# A minibinder for the ATP synthase epsilon chain

The target is the ATP synthase epsilon chain from Spirochaetota.

Target sequence: MKKIACTILTPERNLFDGEIAFAVVDAHNGEMGFLVDHAPLISELGVGEVRLSDGKSTEYFVVEGGIVEIRTNKMIILAEKASKKEELDKRELEIQLHELLELKEKEYKAFSLEWMQLVDQEHRLKARIKVAGR

Starting binder sequence: MSEEEFLAIANFPVNRFINKLVREYGLDPSEVEEVRRGLIAVRDEGLEVFRSQPNPDAYLILVKVHTKLRLTAVELFAKIMERHRQ

Backbone model:
């Protein structure tokens, strides 16, 4: 039975390396599904969920920026930052989000580096919380 | 990994970040070229790291290049927007 050889890499570690039956990835234009014999593709990953299934169980990850490439049943996710679901503490993340939202109540210049960094942090925390709840 | 494959992967986010900024914020041609030049410099720095290693970990280098491209795109955009406010 054909499988996809999938690898998830960050600068610090190899987070996943195995054979899967399919993947669902939250790409820049929405969710994308990858099955065996998927046509060659490269796409940017934003901040979102990655689901990898071997047909029996599903593993969940949050990926926070990067690139996905698939060709000839080999899939590589190059992530700036990524975590397994099991590494995420939902309660702690919710506290962090609450604190960030209080900080965002301050006035910031439109499109300043500081403002854009806070918006980015919020997006990342929300994605981590969603994956933690899976 | 060949240099050609390395560049194909590295070039994708360069074009993607520029298109996003142009599409969302309507930068003029000189501002687009400023961003492009900055991102190409980051890509080329990553290519030099790739070339300099006898047995490079190409995917590790590529993930670091992607991160720096994103951060550089944000920095250049913030700088351009600050100029618009002056």
């Amino acid at each position: 039975m054909k499988k996809i050889a999938c690898t998830i890499l960050t600068p610090e570690r190899n987070l996943f390396d195995g054979e899967i039956a399919f993947a669902v990835v939250d790409a820049h234009n929405g969710e994308m599904g990858f099955l065996v014999d998927h046509a060659p593709l490269i796409s940017e990953l934003g901040v979102g969920e990655v689901r990898l299934s071997d047909g029996k169980s599903t593993e969940y990850f949050v990926v926070e920026g990067g690139i996905v490439e698939i060709r000839t049943n080999k899939m590589i996710i190059l992530a700036e930052k990524a975590s397994k679901k099991e590494e995420l503490d939902k309660r702690e993340l919710e506290i962090q989000l609450h604190e960030l939202l209080e900080l965002k109540e301050k006035e910031y210049k439109a499109f300043s580096l500081e403002w854009m960094q806070l918006v980015d942090q919020e997006h990342r925390l929300k994605a981590r919380i969603k994956v933690a709840g899976r | 990994m060949s240099e050609e494959e390395f560049l194909a992967i590295a070039n994708f986010p360069v074009n993607r970040f520029i298109n996003k900024l142009v599409r969302e914020y309507g930068l003029d041609p000189s501002e687009v070229e400023e961003v492009r030049r900055g991102l190409i410099a980051v890509r080329d720095e990553g290519l030099e790291v790739f070339r300099s290693q006898p047995n490079p970990d190409a995917y590790l280098i590529l993930v670091k290049v992607h991160t720096k491209l994103r951060l550089t795109a944000v920095e250049l955009f913030a700088k351009i927007m600050e100029r618009h406010r002056q």

Every structure and every effect on binding described here is computed rather than measured.

## Around the target's strands and the Pro11 loop

What happens when the binder is mutated from valine 63 to alanine?

Computed binding goes down. Val63, in the binder's third helix, nestles against target Pro11, Leu78 and Ala79. The variant cannot be placed reliably on the target, but alanine is probably too small to fill this nonpolar spot. The starting design remains the running best.

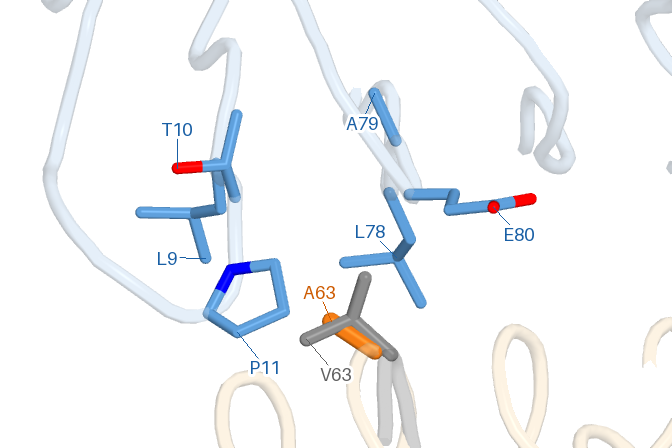
Valine 63 to alanine near target Pro11, Leu78 and Ala79, with the old side chain gray, the new one orange and target residues blue. These views use one predicted model apiece and draw its polar contacts as dashes; the text follows the consensus of the predictions, so the two can differ.

How does leucine 60 to isoleucine, one turn earlier in that helix, fare?

It is predicted to impair binding and is dropped. Binder Leu60 rests on target Pro11, while the variant's position is uncertain. Isoleucine is the same size but branches closer to the backbone, which may suit the helix or the local fit less well.

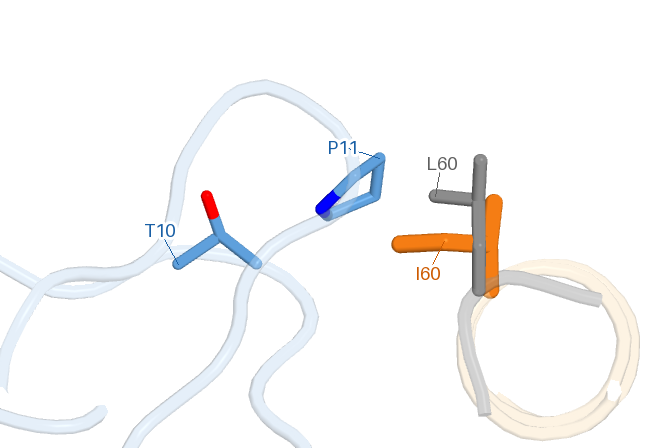
Leucine 60 to isoleucine beside target Thr10 and Pro11.

What comes of pairing isoleucine 9 to aspartate with alanine 78 to leucine?

The variant is predicted to bind far more weakly, and neither mutation is kept. Ile9, in the binder's first helix, touches target Ile42, and Ala78, in its third, touches target Leu113. No dependable arrangement emerges for the new complex. A charge beside a nonpolar residue could be costly, as could extra bulk at position 78, but this trial cannot separate the two.

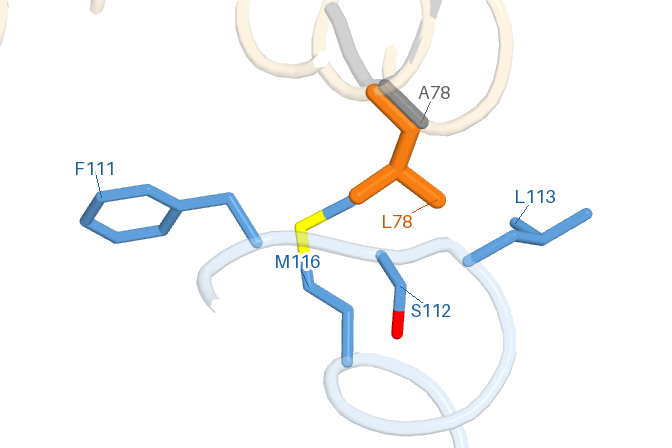
Alanine 78 to leucine, with the variant laid onto the earlier design's pose, near target Phe111, Leu113 and Met116.

What is the effect of threonine 67 to tyrosine together with arginine 70 to methionine?

The pair is expected to hurt and is set aside. Both original residues reach from the binder's third helix to target Glu80, with which Arg70 forms a salt bridge. Methionine cannot supply that charge, and tyrosine may crowd the site. Either could be responsible, and the variant's model is too uncertain to show its contacts.

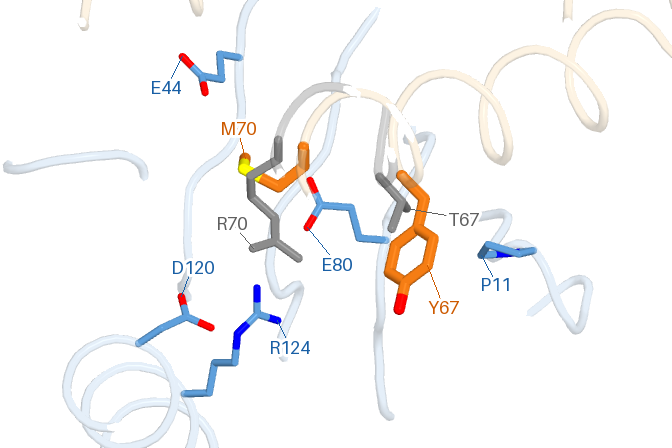
Threonine 67 to tyrosine and arginine 70 to methionine, with target Pro11, Glu44, Glu80, Asp120 and Arg124.

How does the binder respond to tyrosine 59 to phenylalanine?

Computed binding drops sharply, so the starting design is still the running best. Binder Tyr59, in the third helix, lies against Leu9, Ile76 and Leu78 on the target's strands. Phenylalanine lacks only the hydroxyl, yet the variant finds no convincing placement. The hydroxyl seems to matter, although these nonpolar contacts do not explain why.

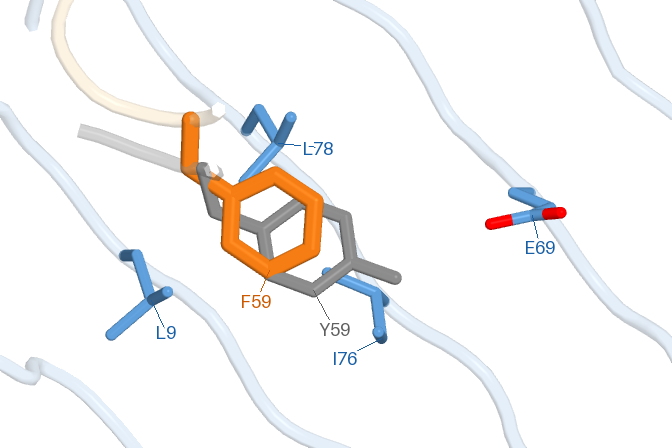
Tyrosine 59 to phenylalanine among target Leu9, Glu69, Ile76 and Leu78.

## Along the binder's first helix

What does glutamate 5 to histidine do?

It is predicted to improve binding, and the variant becomes the running best. Binder Glu5 only grazes target Arg71, whereas His5 lies against both Arg71 and Glu69 and hydrogen bonds to the latter. Elsewhere, binder Tyr59 gains a hydrogen bond to target Glu69, and binder Ile9 leaves target Ile42. A hydrogen-bonding ring plausibly suits the acidic Glu69 better than another negative charge does.

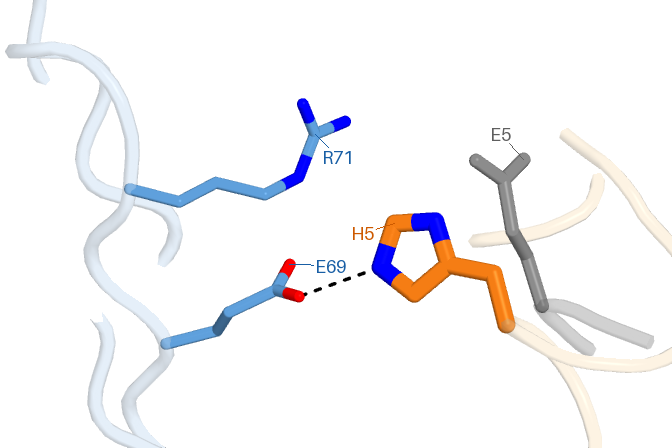
Glutamate 5 to histidine beside target Glu69 and Arg71.

With His5 in place, what follows from arginine 16 to tyrosine?

The design is predicted to bind far more tightly and takes over as the running best. Binder Arg16 touches target His28 and Glu44, with a hydrogen bond to the first and a salt bridge to the second. Tyr16 touches both without either bond, suggesting that a flat ring is worth more here than charge pairing.

Other contacts shift too. Binder His66 now meets and hydrogen bonds to target Glu44, and binder His5 loses target Arg71. Binder Tyr59 picks up contact with target Leu9 while giving up its bond to Glu69.

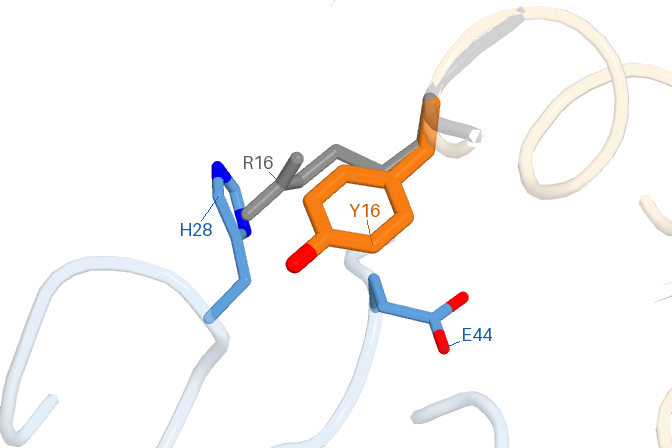
Arginine 16 to tyrosine against target His28 and Glu44.

## The target's Leu113, Glu44 and Pro11 patches

Back in the third helix, how does alanine 78 to serine compare?

Computed binding is essentially unchanged, so Ala78 stays. Serine preserves the contact with target Leu113 and adds hydrogen bonds to the backbone of target Phe111 and Leu113. These may only repay the cost of taking the hydroxyl out of water.

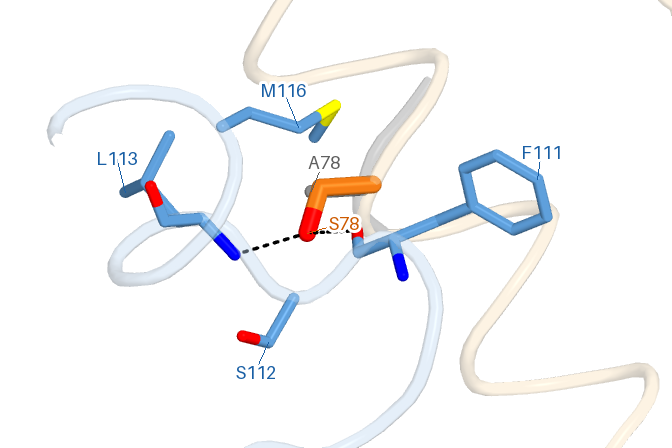
Alanine 78 to serine near target Phe111, Ser112, Leu113 and Met116.

What happens on going from tyrosine 16 to histidine?

The variant is predicted to bind about as well, and the running best keeps Tyr16. Histidine leans on the same target residues, His28 and Glu44, consistent with either ring serving here. Added contacts, from binder Phe17 to target Glu44 and from binder Glu75 to target Leu113, bring no evident net benefit.

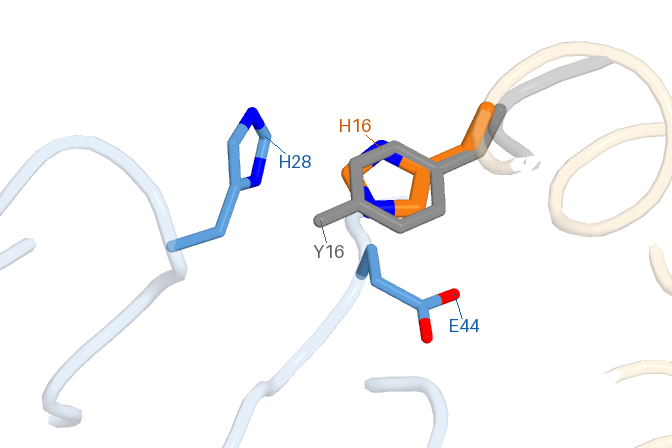
Tyrosine 16 to histidine beside target His28 and Glu44.

What is the result of combining phenylalanine 12 to valine with phenylalanine 77 to alanine?

Computed binding goes up, and both mutations enter the running best. In the binder's first helix, Val12 retains contact with target Ile42, Ser43 and Glu44 but no longer reaches Ile67. In the third, Ala77 retains target Met116 and loses Phe111. Binder Tyr25 and Ala78 now also meet Met116, while binder Arg85 comes near the similarly charged target Lys109. Smaller side chains may let the helices settle more comfortably, but neither mutation can be credited alone.

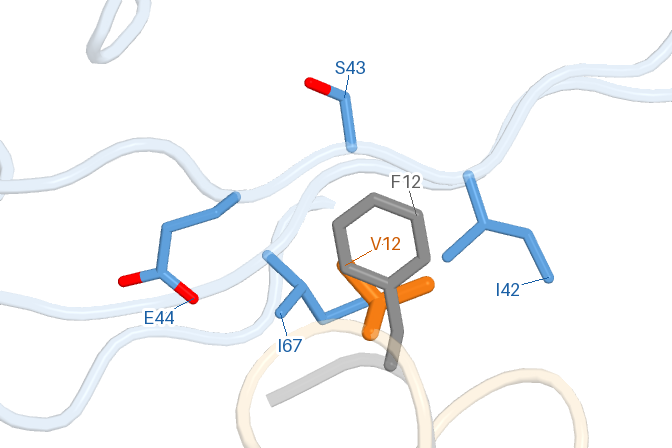
Phenylalanine 12 to valine, with target Ile42, Ser43, Glu44 and Ile67.

How does leucine 60 to serine affect this design?

It is expected to make little difference and is not carried forward. Binder Leu60 touches target Pro11, whereas serine makes no lasting contact with the target. That contact thus looks dispensable here. The earlier setback with isoleucine may reflect its branched shape, or the different design in which it was tried.

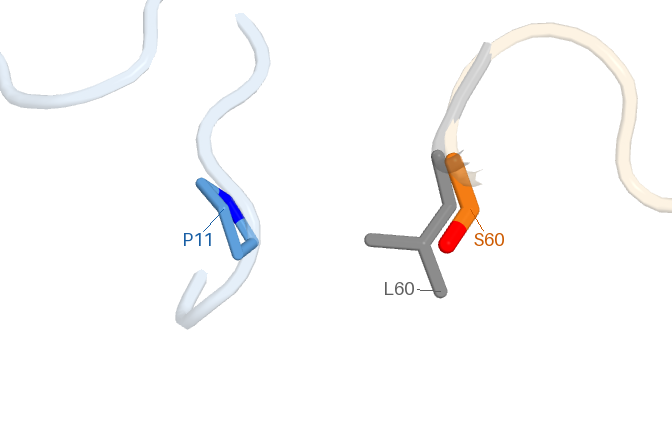
Leucine 60 to serine next to target Pro11.

## The target's helix and the acidic side chains

What do arginine 70 to lysine and arginine 85 to isoleucine do together?

They are predicted to impair binding, so both third-helix arginines stay. Binder Lys70 keeps the salt bridge to target Glu80 and adds one to Asp120, but it loses arginine's snug fit against Glu80 and remains near the target's positive Arg124. Binder Ile85 gives up arginine's contact with target Lys109 and its hydrogen bond to the Ala110 backbone.

Among other shifts, binder His66 loses its hydrogen bond to target Glu80, while binder Tyr59 gains one to target Glu69. The losses apparently outweigh the gains, though either mutation could be the cause.

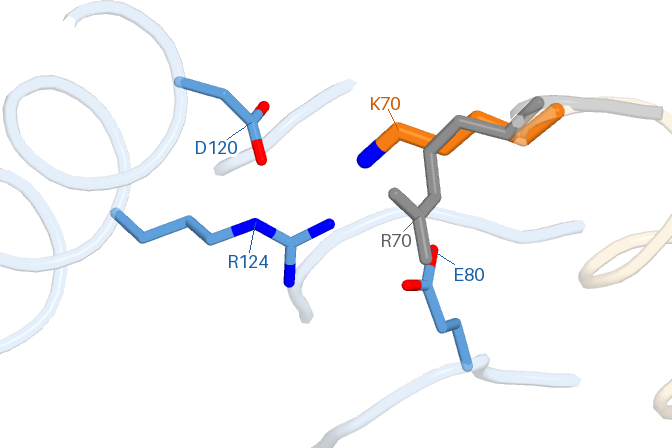
Arginine 70 to lysine among target Glu80, Asp120 and Arg124.

Where does a trial of isoleucine 40 to serine with valine 74 to methionine lead?

Computed binding holds about level, and neither mutation is adopted. Position 40, in the binder's second helix, has no persistent contact with the target in either form. Val74, in the third, touches target Leu113 and Met116, and methionine extends that reach to Gln117 and Asp120. These polar neighbours may offer little to a nonpolar side chain, or the two mutations may offset each other.

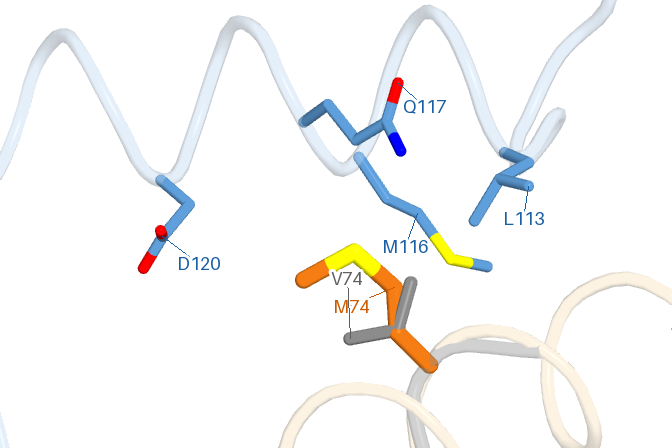
Valine 74 to methionine along target Leu113, Met116, Gln117 and Asp120.

How does tyrosine 16 to asparagine turn out?

This variant is predicted to bind worse, leaving Tyr16 in place. Binder Asn16 still touches target His28, but it hydrogen bonds to target Glu44 instead of lying against it, and binder His66 also loses its close fit with Glu44. Since tyrosine and histidine perform alike while arginine and asparagine trail tyrosine, an aromatic ring is probably what this site rewards.

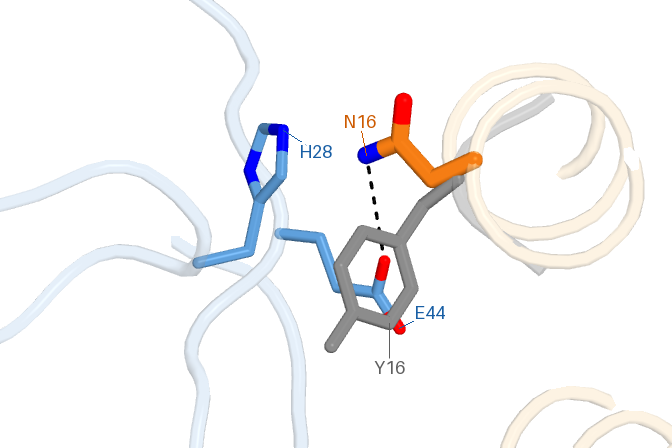
Tyrosine 16 to asparagine near target His28 and Glu44.

What does the charge reversal arginine 70 to glutamate bring?

Computed binding goes down, and Arg70 is retained. Binder Glu70 forms a salt bridge with target Arg124, but it forfeits the one with Glu80 and sits close to the target's negative Glu80 and Asp120. On balance, this mixed patch appears to prefer a positive partner.

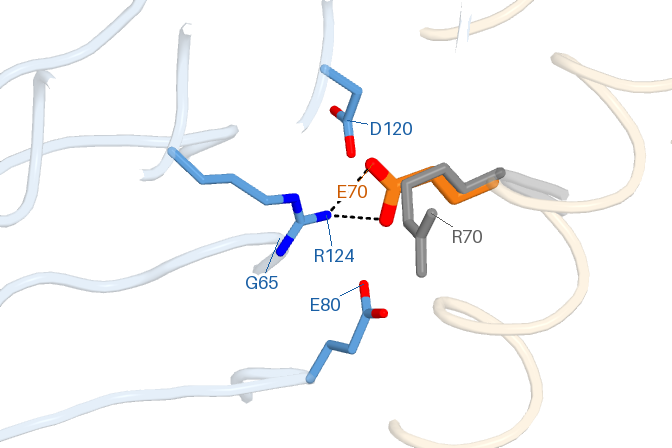
Arginine 70 to glutamate, with target Gly65, Glu80, Asp120 and Arg124.

What is the outcome of alanine 78 to tyrosine?

Predicted binding stays much the same, and so Ala78 is kept. Tyrosine adds target Ser112 to alanine's contacts with Leu113 and Met116. However, binder Val74 loses target Met116, binder Glu82 loses its salt bridge to target Lys109, and binder Arg85 loses its hydrogen bond to target Ala110. The ring seems to gain surface at its neighbours' expense. This tolerance of bulk also hints that Asp9 was the greater problem in the earlier pairing with Leu78.

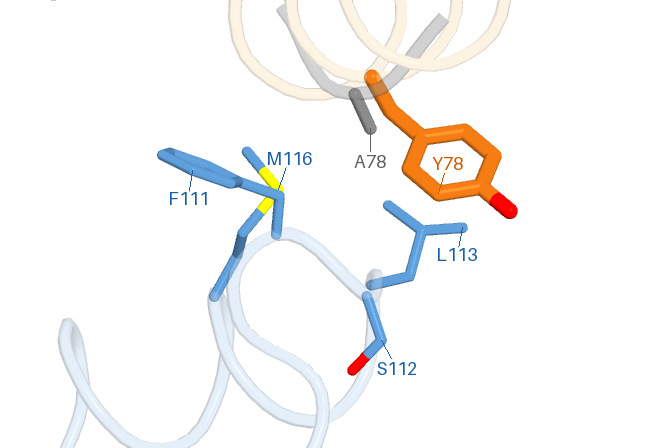
Alanine 78 to tyrosine beside target Phe111, Ser112, Leu113 and Met116.

## The whole interface

The best design overall carries glutamate 5 to histidine, phenylalanine 12 to valine, arginine 16 to tyrosine and phenylalanine 77 to alanine. It is predicted to bind far better than the starting design, and its interface is modelled with confidence.

Final binder sequence: MSEEHFLAIANVPVNYFINKLVREYGLDPSEVEEVRRGLIAVRDEGLEVFRSQPNPDAYLILVKVHTKLRLTAVELAAKIMERHRQ

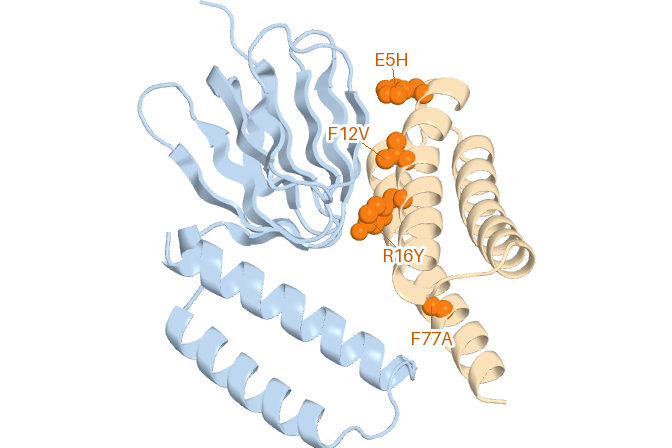
The final complex, with the target pale blue, the binder pale orange and the side chains that differ from the start as orange spheres.

In the binder's first helix, the predictions favor an aromatic ring at position 16 against target His28 and Glu44, and histidine at position 5 beside target Glu69. They also favor the smaller Val12 and third-helix Ala77, which were tested only as a pair.

Elsewhere in the third helix, they favor Tyr59, hydroxyl included, and Val63 on the nonpolar surface around target Leu78. Arg70 is the preferred partner for target Glu80 among those tried, and binder His66, though never varied, hydrogen bonds to target Glu44, Gly66 and Glu80. Binder position 78 accepts small or large side chains, and position 60 tolerates serine.

The predictions argue against phenylalanine at binder position 59, isoleucine at 60, alanine at 63, arginine or asparagine at 16, and a negative charge at 70 or, less certainly, at 9. Overall, they favor side chains whose shape and charge suit the local surface over those that merely add a hydrogen bond or salt bridge.